Substitutions in a minibinder against a Parcubacteria Nudix hydrolase domain

The target, a Nudix hydrolase domain-containing protein from the Parcubacteria group: MENKVSAATFIIIRPDRTILMQKRDDGRGKKIPYPNKWCFPGGAKEDYDKNYVDCVIREAMEEYDLKLKKEDCRLIHVYSHDYTENDHVFLCQIDENQEPMIREGAGMEWMKINKIKKLGPGLAWVQNEIISELEKNLK

The starting binder, 86 residues long: SRLTPAESEEFEAIAERLLELLPIQKAAAERGGKASEADRKEFQKLTGRFIVLLVQNGGDDIDAQKLTYEEFEVVVRAAMERNRAQ

Predicted starting complex, target first:
Amino acid sequence: MENKVSAATFIIIRPDRTILMQKRDDGRGKKIPYPNKWCFPGGAKEDYDKNYVDCVIREAMEEYDLKLKKEDCRLIHVYSHDYTENDHVFLCQIDENQEPMIREGAGMEWMKINKIKKLGPGLAWVQNEIISELEKNLK
Amino acid sequence: SRLTPAESEEFEAIAERLLELLPIQKAAAERGGKASEADRKEFQKLTGRFIVLLVQNGGDDIDAQKLTYEEFEVVVRAAMERNRAQ
């Protein structure tokens, strides 16, 4: 099949039902895709990741200093976009005692789903598919 | 089964449609090309939904991009048999 980059998206949710959103930087004078747009966290799956949930656990630690457990991560959607085929989207619950530390980027914010829905064109990628699946899994 | 009756029907329909699309995708690749954009988009969409339902039904997650078309067909057929047996 086509040999595109394997990637995962991880939606981190706290018990208060707020979701971690990351704001992309403006490119610092370079043209980048989706400058100043909000997105869910994500990363490329590497060959040493045994599966996609291991990729999510590794990337959450590397990007946000967040410890995730496999049993708290649920696959909710798989979709293809720009450079990634079969992006795996996980909903990952964490307890409220962890404080994320973003390594880089323009910022982060914990948002309730209703605020995320209102971002509209402020969202990077075609995130509307993810939001629809996320709502089904939050009922 | 870990799927609802509606989800199980959806899973079966998706798997059947993937088996119809697989020869088209494989034949195009064997000619050194790609299937039509419409066929590729349908295949991608159904592959994604298939993976979600496969995992929800207790199957192992897969990296479909690293499978040959023949290997993916085996996965799809095995998943159909498992679903029907439940």

The site on the target comprises a strand surface (L75 to V78, S80, H88 and F90), the N-terminal segment from M1 to S6, the loop residues K45, E85 and N86, and the helical Y52. The binder lays helix 2 across the strands, using I51, V52 and V55. Its following loop makes mostly polar contacts through D61, D63, Q65, K66 and L67, while its F43, Y69 and F72 gather around target M1.

Every structure and binding outcome here is computed, not measured. Each step is compared with the reference, the best design up to that point, which is initially the starting binder.

Step 1. With V55E, the binder's hold on the target is predicted to loosen. Valine on helix 2 packs against target L75, and glutamate still reaches that leucine, but it brings a charge to a nonpolar contact, probably at a cost in desolvation. Farther away, binder Q65 loses its contacts with target K4. The reference keeps V55.

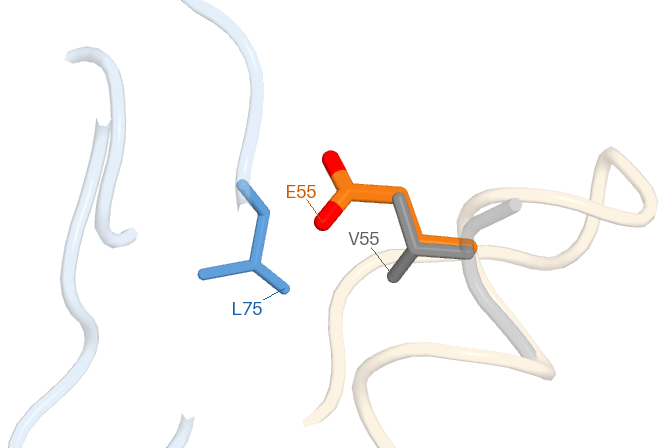
V55E beside target L75, with the old side chain in gray, the new one in orange and target residues in blue. Here and below, any dashes link polar atoms that lie close in one sampled model; the description keeps to bonds found in a majority of the models.

Step 2. The Q65A variant's affinity is estimated to be lower than that of the reference. In the binder's loop, glutamine hydrogen-bonds to target S6 and the backbone of K4 and E85, and packs against K4 and E85. Alanine retains only the packing on E85. A methyl group cannot bridge these two parts of the target, which likely explains the loss, and Q65 stays.

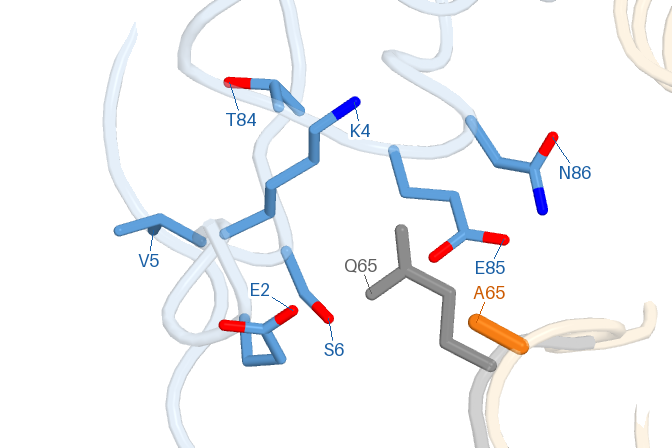
Q65A with target E2, K4, V5, S6, T84, E85 and N86.

Step 3. For Q56E/L67Q, the predicted outcome is a large loss of affinity. In the reference, Q56 on helix 2 only grazes target L75, and the loop residue L67 shares a main-chain hydrogen bond with target M1. The variant cannot be placed on the target reliably, so there are no new contacts to read. A charge near L75 could be responsible, as could the loss of a leucine that supports the loop, but the two cannot be separated. Neither is kept.

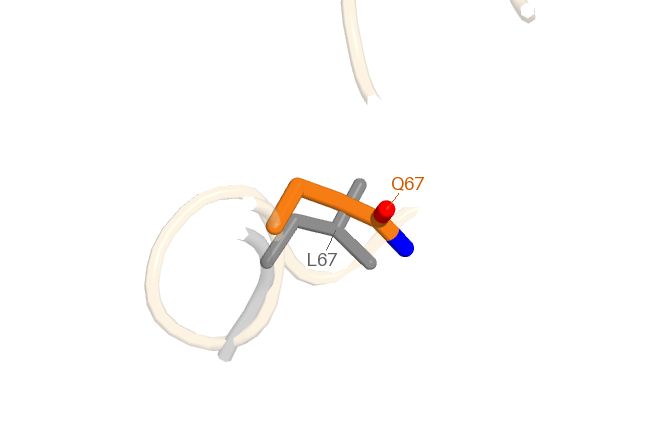
L67Q, with no target residue near enough to draw.

Step 4. The K34N change is modelled as neutral for binding. This binder loop lysine forms a salt bridge with target E2, whereas the shorter, uncharged asparagine hardly reaches it. The ion pair seems to be worth little, as is common where water competes for both charges. The reference is unchanged.

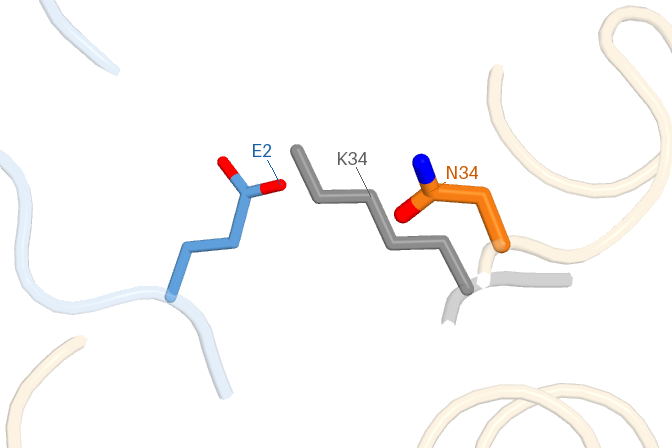
K34N and target E2.

Step 5. What D61W does, in the prediction, is reduce binding. The loop aspartate hydrogen-bonds to target H88; tryptophan gives that up and spreads over target N51, V53, L75 and F90. Binder I51 also loses its packing on H88. The added nonpolar surface apparently does not pay for the disturbance around the histidine, and D61 stays.

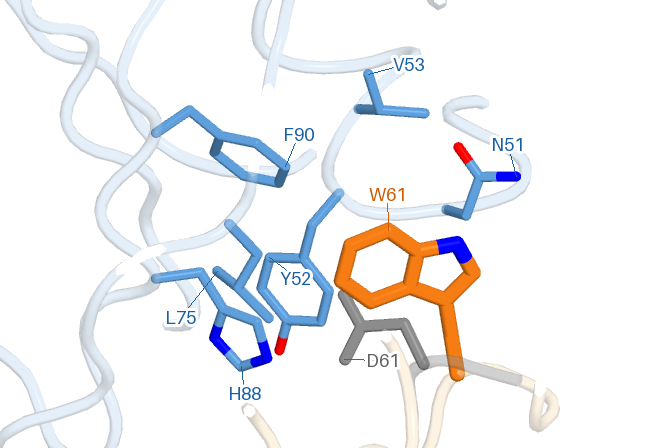
D61W among target N51, Y52, V53, L75, H88 and F90.

Step 6. With A29K, the predicted hold on the target tightens. Neither alanine nor lysine at this helix 1 position makes a persistent target contact. The differences lie on helix 2, where V52 now packs against target L75 and Q56 hydrogen-bonds to its backbone. Both contacts also appear with D61W, so they do not readily explain the gain. A29K is carried forward in the new reference.

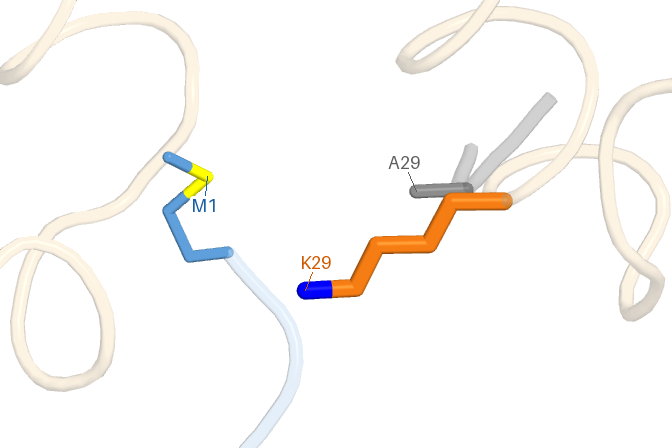
A29K and target M1.

Step 7. The affinity of D63E is estimated to be close to that of the reference. Aspartate in the binder's loop pairs with the charge of target K45, and both packs against and hydrogen-bonds to target Y52. Glutamate keeps the salt bridge and packs on both residues but drops the hydrogen bond, while binder Q65 picks up bonds to target Y52 and N86. Either acid seems to serve, and D63 is retained.

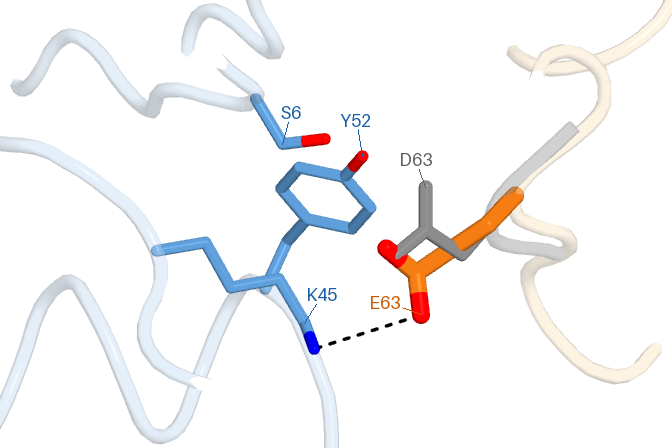
D63E with target S6, K45 and Y52.

Step 8. For Q65N, the predicted outcome is a gain of affinity. In the current reference, glutamine hydrogen-bonds to target S6 and packs on E85. Asparagine preserves both contacts and adds hydrogen bonds to target N86 and the E85 backbone, along with a main-chain bond to M1. Being one methylene shorter, the amide probably lets the loop settle closer while keeping the polar groups that alanine lacks. N65 joins K29 in the reference.

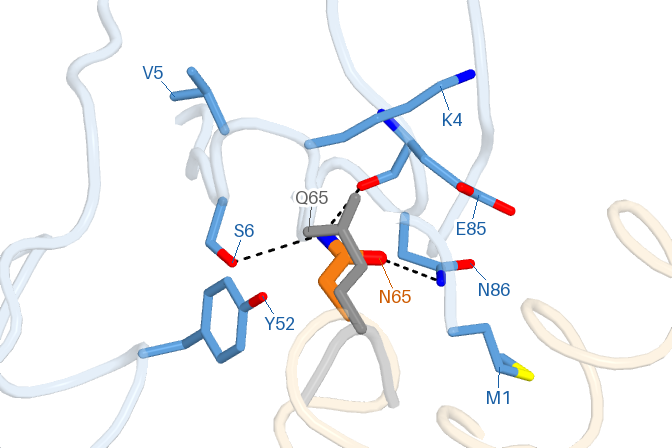
Q65N with target M1, K4, V5, S6, Y52, E85 and N86.

Step 9. The G48A change is predicted to hurt binding badly. Glycine on helix 2 lies just within reach of target V78 and N86. The added methyl packs on V78, but the binder shifts: its F43 leaves target M1, Q44 leaves S80 and I51 leaves H88, while Q56 moves against target R74. I infer that the helix sits too close to the strand here to admit a side chain. G48 stays.

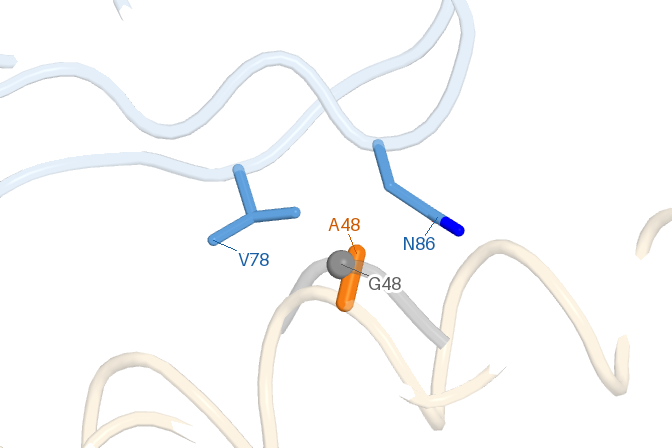
G48A beside target V78 and N86.

Step 10. What D61I does is reduce the computed binding. In this reference, aspartate packs on target Y52 and hydrogen-bonds to its backbone. Isoleucine packs on Y52 and F90 but cannot make that bond. Binder I51 again loses target H88, and the hydrogen bonds from binder D63 to target S6 and binder L67 to target M1 disappear. Together with tryptophan, this suggests that a small polar residue suits the position better than a hydrophobic one. D61 remains.

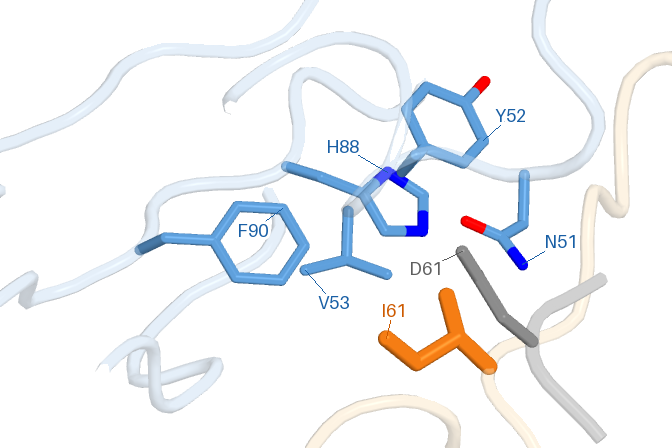
D61I among target N51, Y52, V53, H88 and F90.

Step 11. With I51V, the modelled hold on the target loosens sharply. Isoleucine on helix 2 spans target V78 and H88, whereas valine, one carbon smaller, reaches only V78. New contacts from binder Q56 to target R74 and the L75 backbone do not compensate. The extra carbon probably fills space against the histidine ring, and the reference keeps I51.

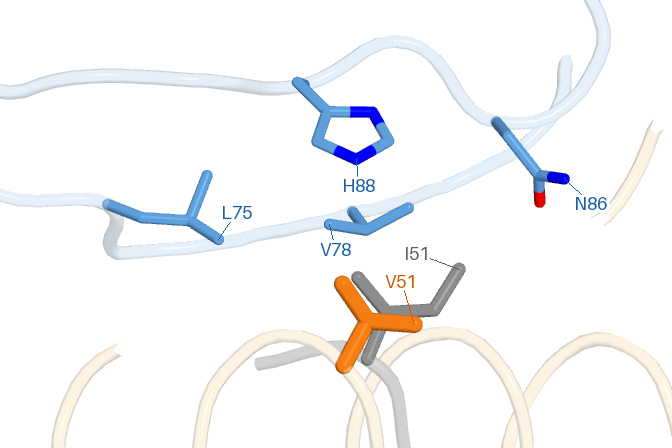
I51V with target L75, V78, N86 and H88.

Step 12. The L54N/D60E variant's affinity is estimated to be higher than that of the reference. Neither position 54 on helix 2 nor position 60 in the loop contacts the target consistently, before or after. Elsewhere, binder K29 gains a salt bridge with target E2, and binder N65 forms main-chain hydrogen bonds with target N3 and K4. N65 also gives up its bond to target S6 and its packing on E85, and binder D61 loses its bond to the target Y52 backbone. The gain may come indirectly from a resettled loop, but neither substitution can be credited alone. Both are carried forward.

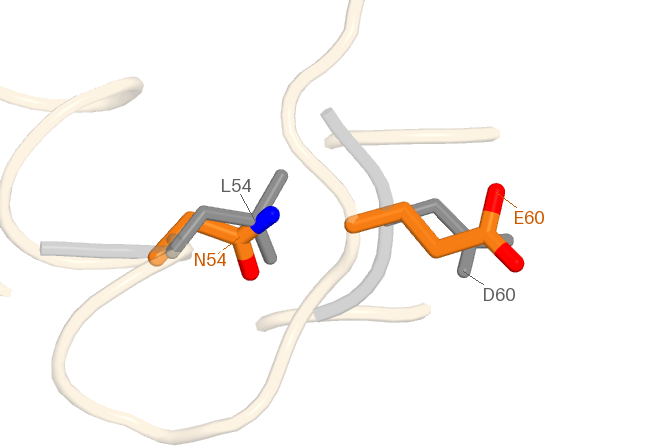
L54N/D60E, with no target residue close enough to show.

Step 13. For G48L/Y69H, the predicted outcome is a large drop in affinity. Where glycine leaves room, leucine presses on target V78 and Y79, and on helix 3 histidine fails to keep the tyrosine's packing on target M1. The binder shifts, breaking the contacts of its K29, F43 and Q44 with target E2, M1 and S80, respectively. The resemblance to G48A points to crowding at position 48, although the cost of Y69H is not isolated. Both are discarded.

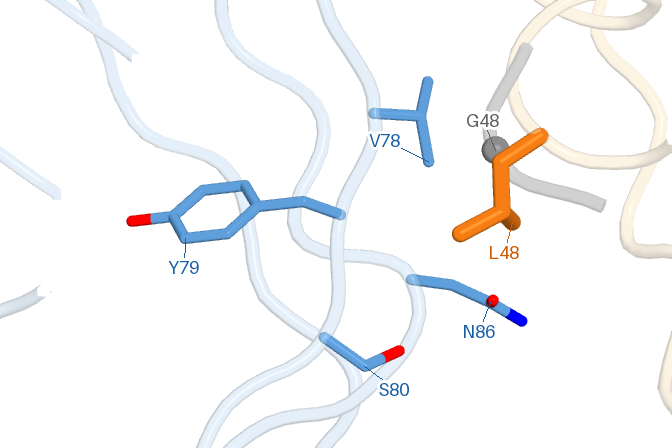
G48L with target V78, Y79, S80 and N86.

Step 14. The T68N change is predicted to be neutral for binding. Threonine, just before helix 3, only brushes target M1 and E2, and asparagine does the same. With little contact to gain or lose, one small polar residue seems as good as the other. T68 stays.

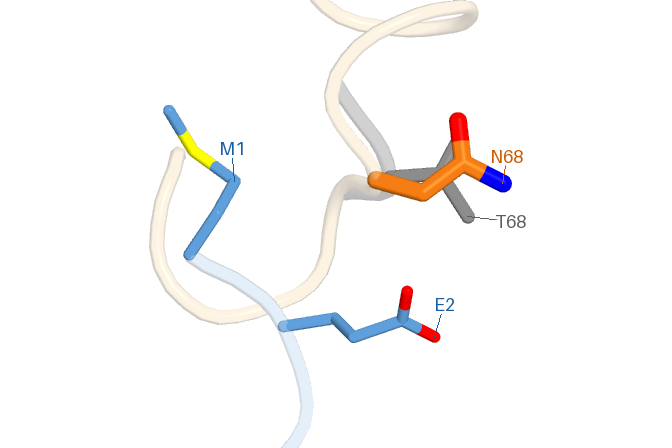
T68N near target M1 and E2.

Step 15. What E9A/N65Q does, by the calculation, is reduce binding. Position 9 on helix 1 has no lasting target contact in either form. Glutamine at 65 bonds to target S6 and the backbone of K4, V5 and E85, but lacks the asparagine's bond to N86 and its main-chain pairing with N3 and K4. Binder K66 loses the target K4 backbone, and the main chain of binder L67 switches from target E2 to M1. This agrees with the preference for asparagine in step 8, though E9A may contribute. Neither is adopted.

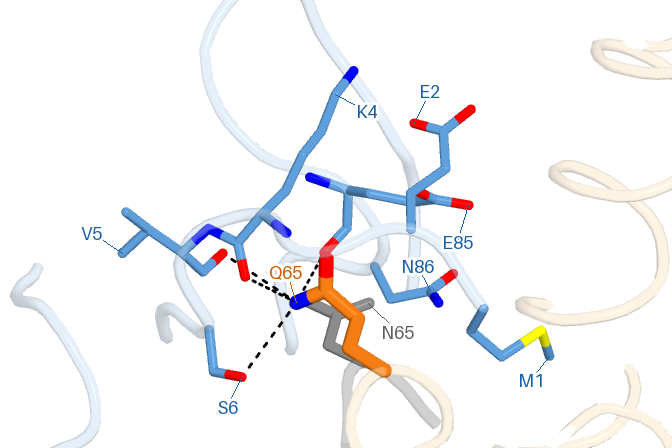
N65Q with target M1, E2, K4, V5, S6, E85 and N86.

Step 16. With K41A, the predicted hold on the target is unchanged. This helix 2 lysine has no stable partner on the target, and alanine finds none, so the charge appears dispensable. The reference stays as it is.

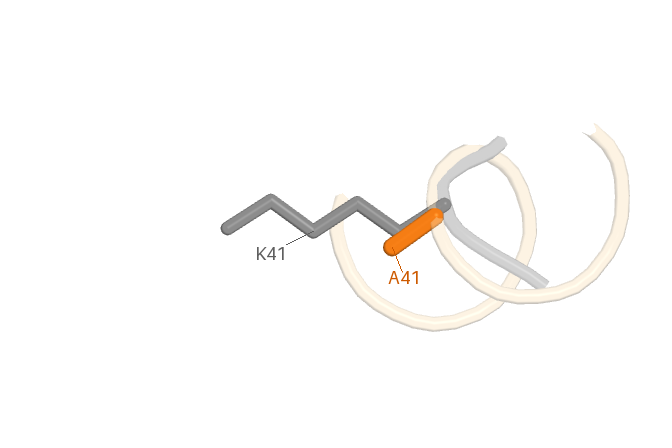
K41A, with no target residue within drawing distance.

Step 17. The affinity of G48N is estimated to be far below that of the reference. Asparagine packs on target V78, which glycine only skims, and the binder is displaced again. Its K29, F43 and Q44 lose target E2, M1 and S80, and new contacts from binder R49 to target E133 and binder Q56 to target R74 do not make up for them. Since small, bulky and polar replacements all shift the binder, the problem is most likely steric. G48 is kept.

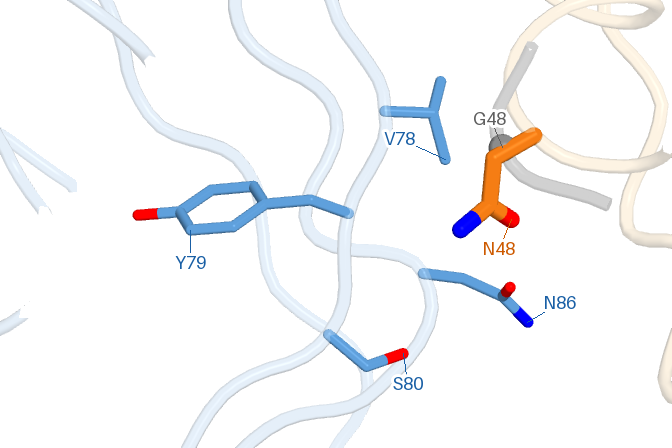
G48N with target V78, Y79, S80 and N86.

The best design overall is the reference from step 12, carrying A29K/L54N/D60E/Q65N. Its interface is modelled with confidence, and its predicted binding is far better than that of the starting binder.

Its sequence: SRLTPAESEEFEAIAERLLELLPIQKAAKERGGKASEADRKEFQKLTGRFIVLNVQNGGEDIDANKLTYEEFEVVVRAAMERNRAQ

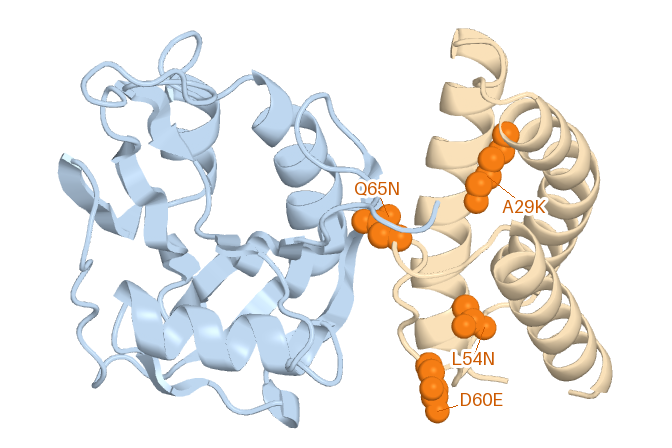
The whole final complex, with the target in pale blue, the binder in pale orange and the side chains that differ from the start as orange spheres.

Against this target, the predictions favor a helix lying close on the strands. That means glycine at binder position 48, isoleucine at 51 to reach both target V78 and H88, and a nonpolar residue at 55 against target L75. Binder V52 covers target L75 to V78, and the aromatic F43, Y69 and F72 surround target M1, though none of these is tested alone.

In the binder's loop, the predictions favor polar side chains: aspartate at 61 near target Y52 and H88, either acid at 63 for target K45, and asparagine at 65. The asparagine links target E85 and N86 to the N-terminal segment, which the loop's main chain also binds. Binder positions 34, 41 and 68 tolerate the substitutions tried, while K29 and the N54/E60 pair are favored for less clear reasons.

The predictions argue against a side chain at binder position 48, a shorter one at 51, an acid at 55, hydrophobic bulk at 61, alanine at 65 and the Q56E/L67Q combination. Extra contacts are a poor guide when they come at the expense of the packing on target H88 and M1.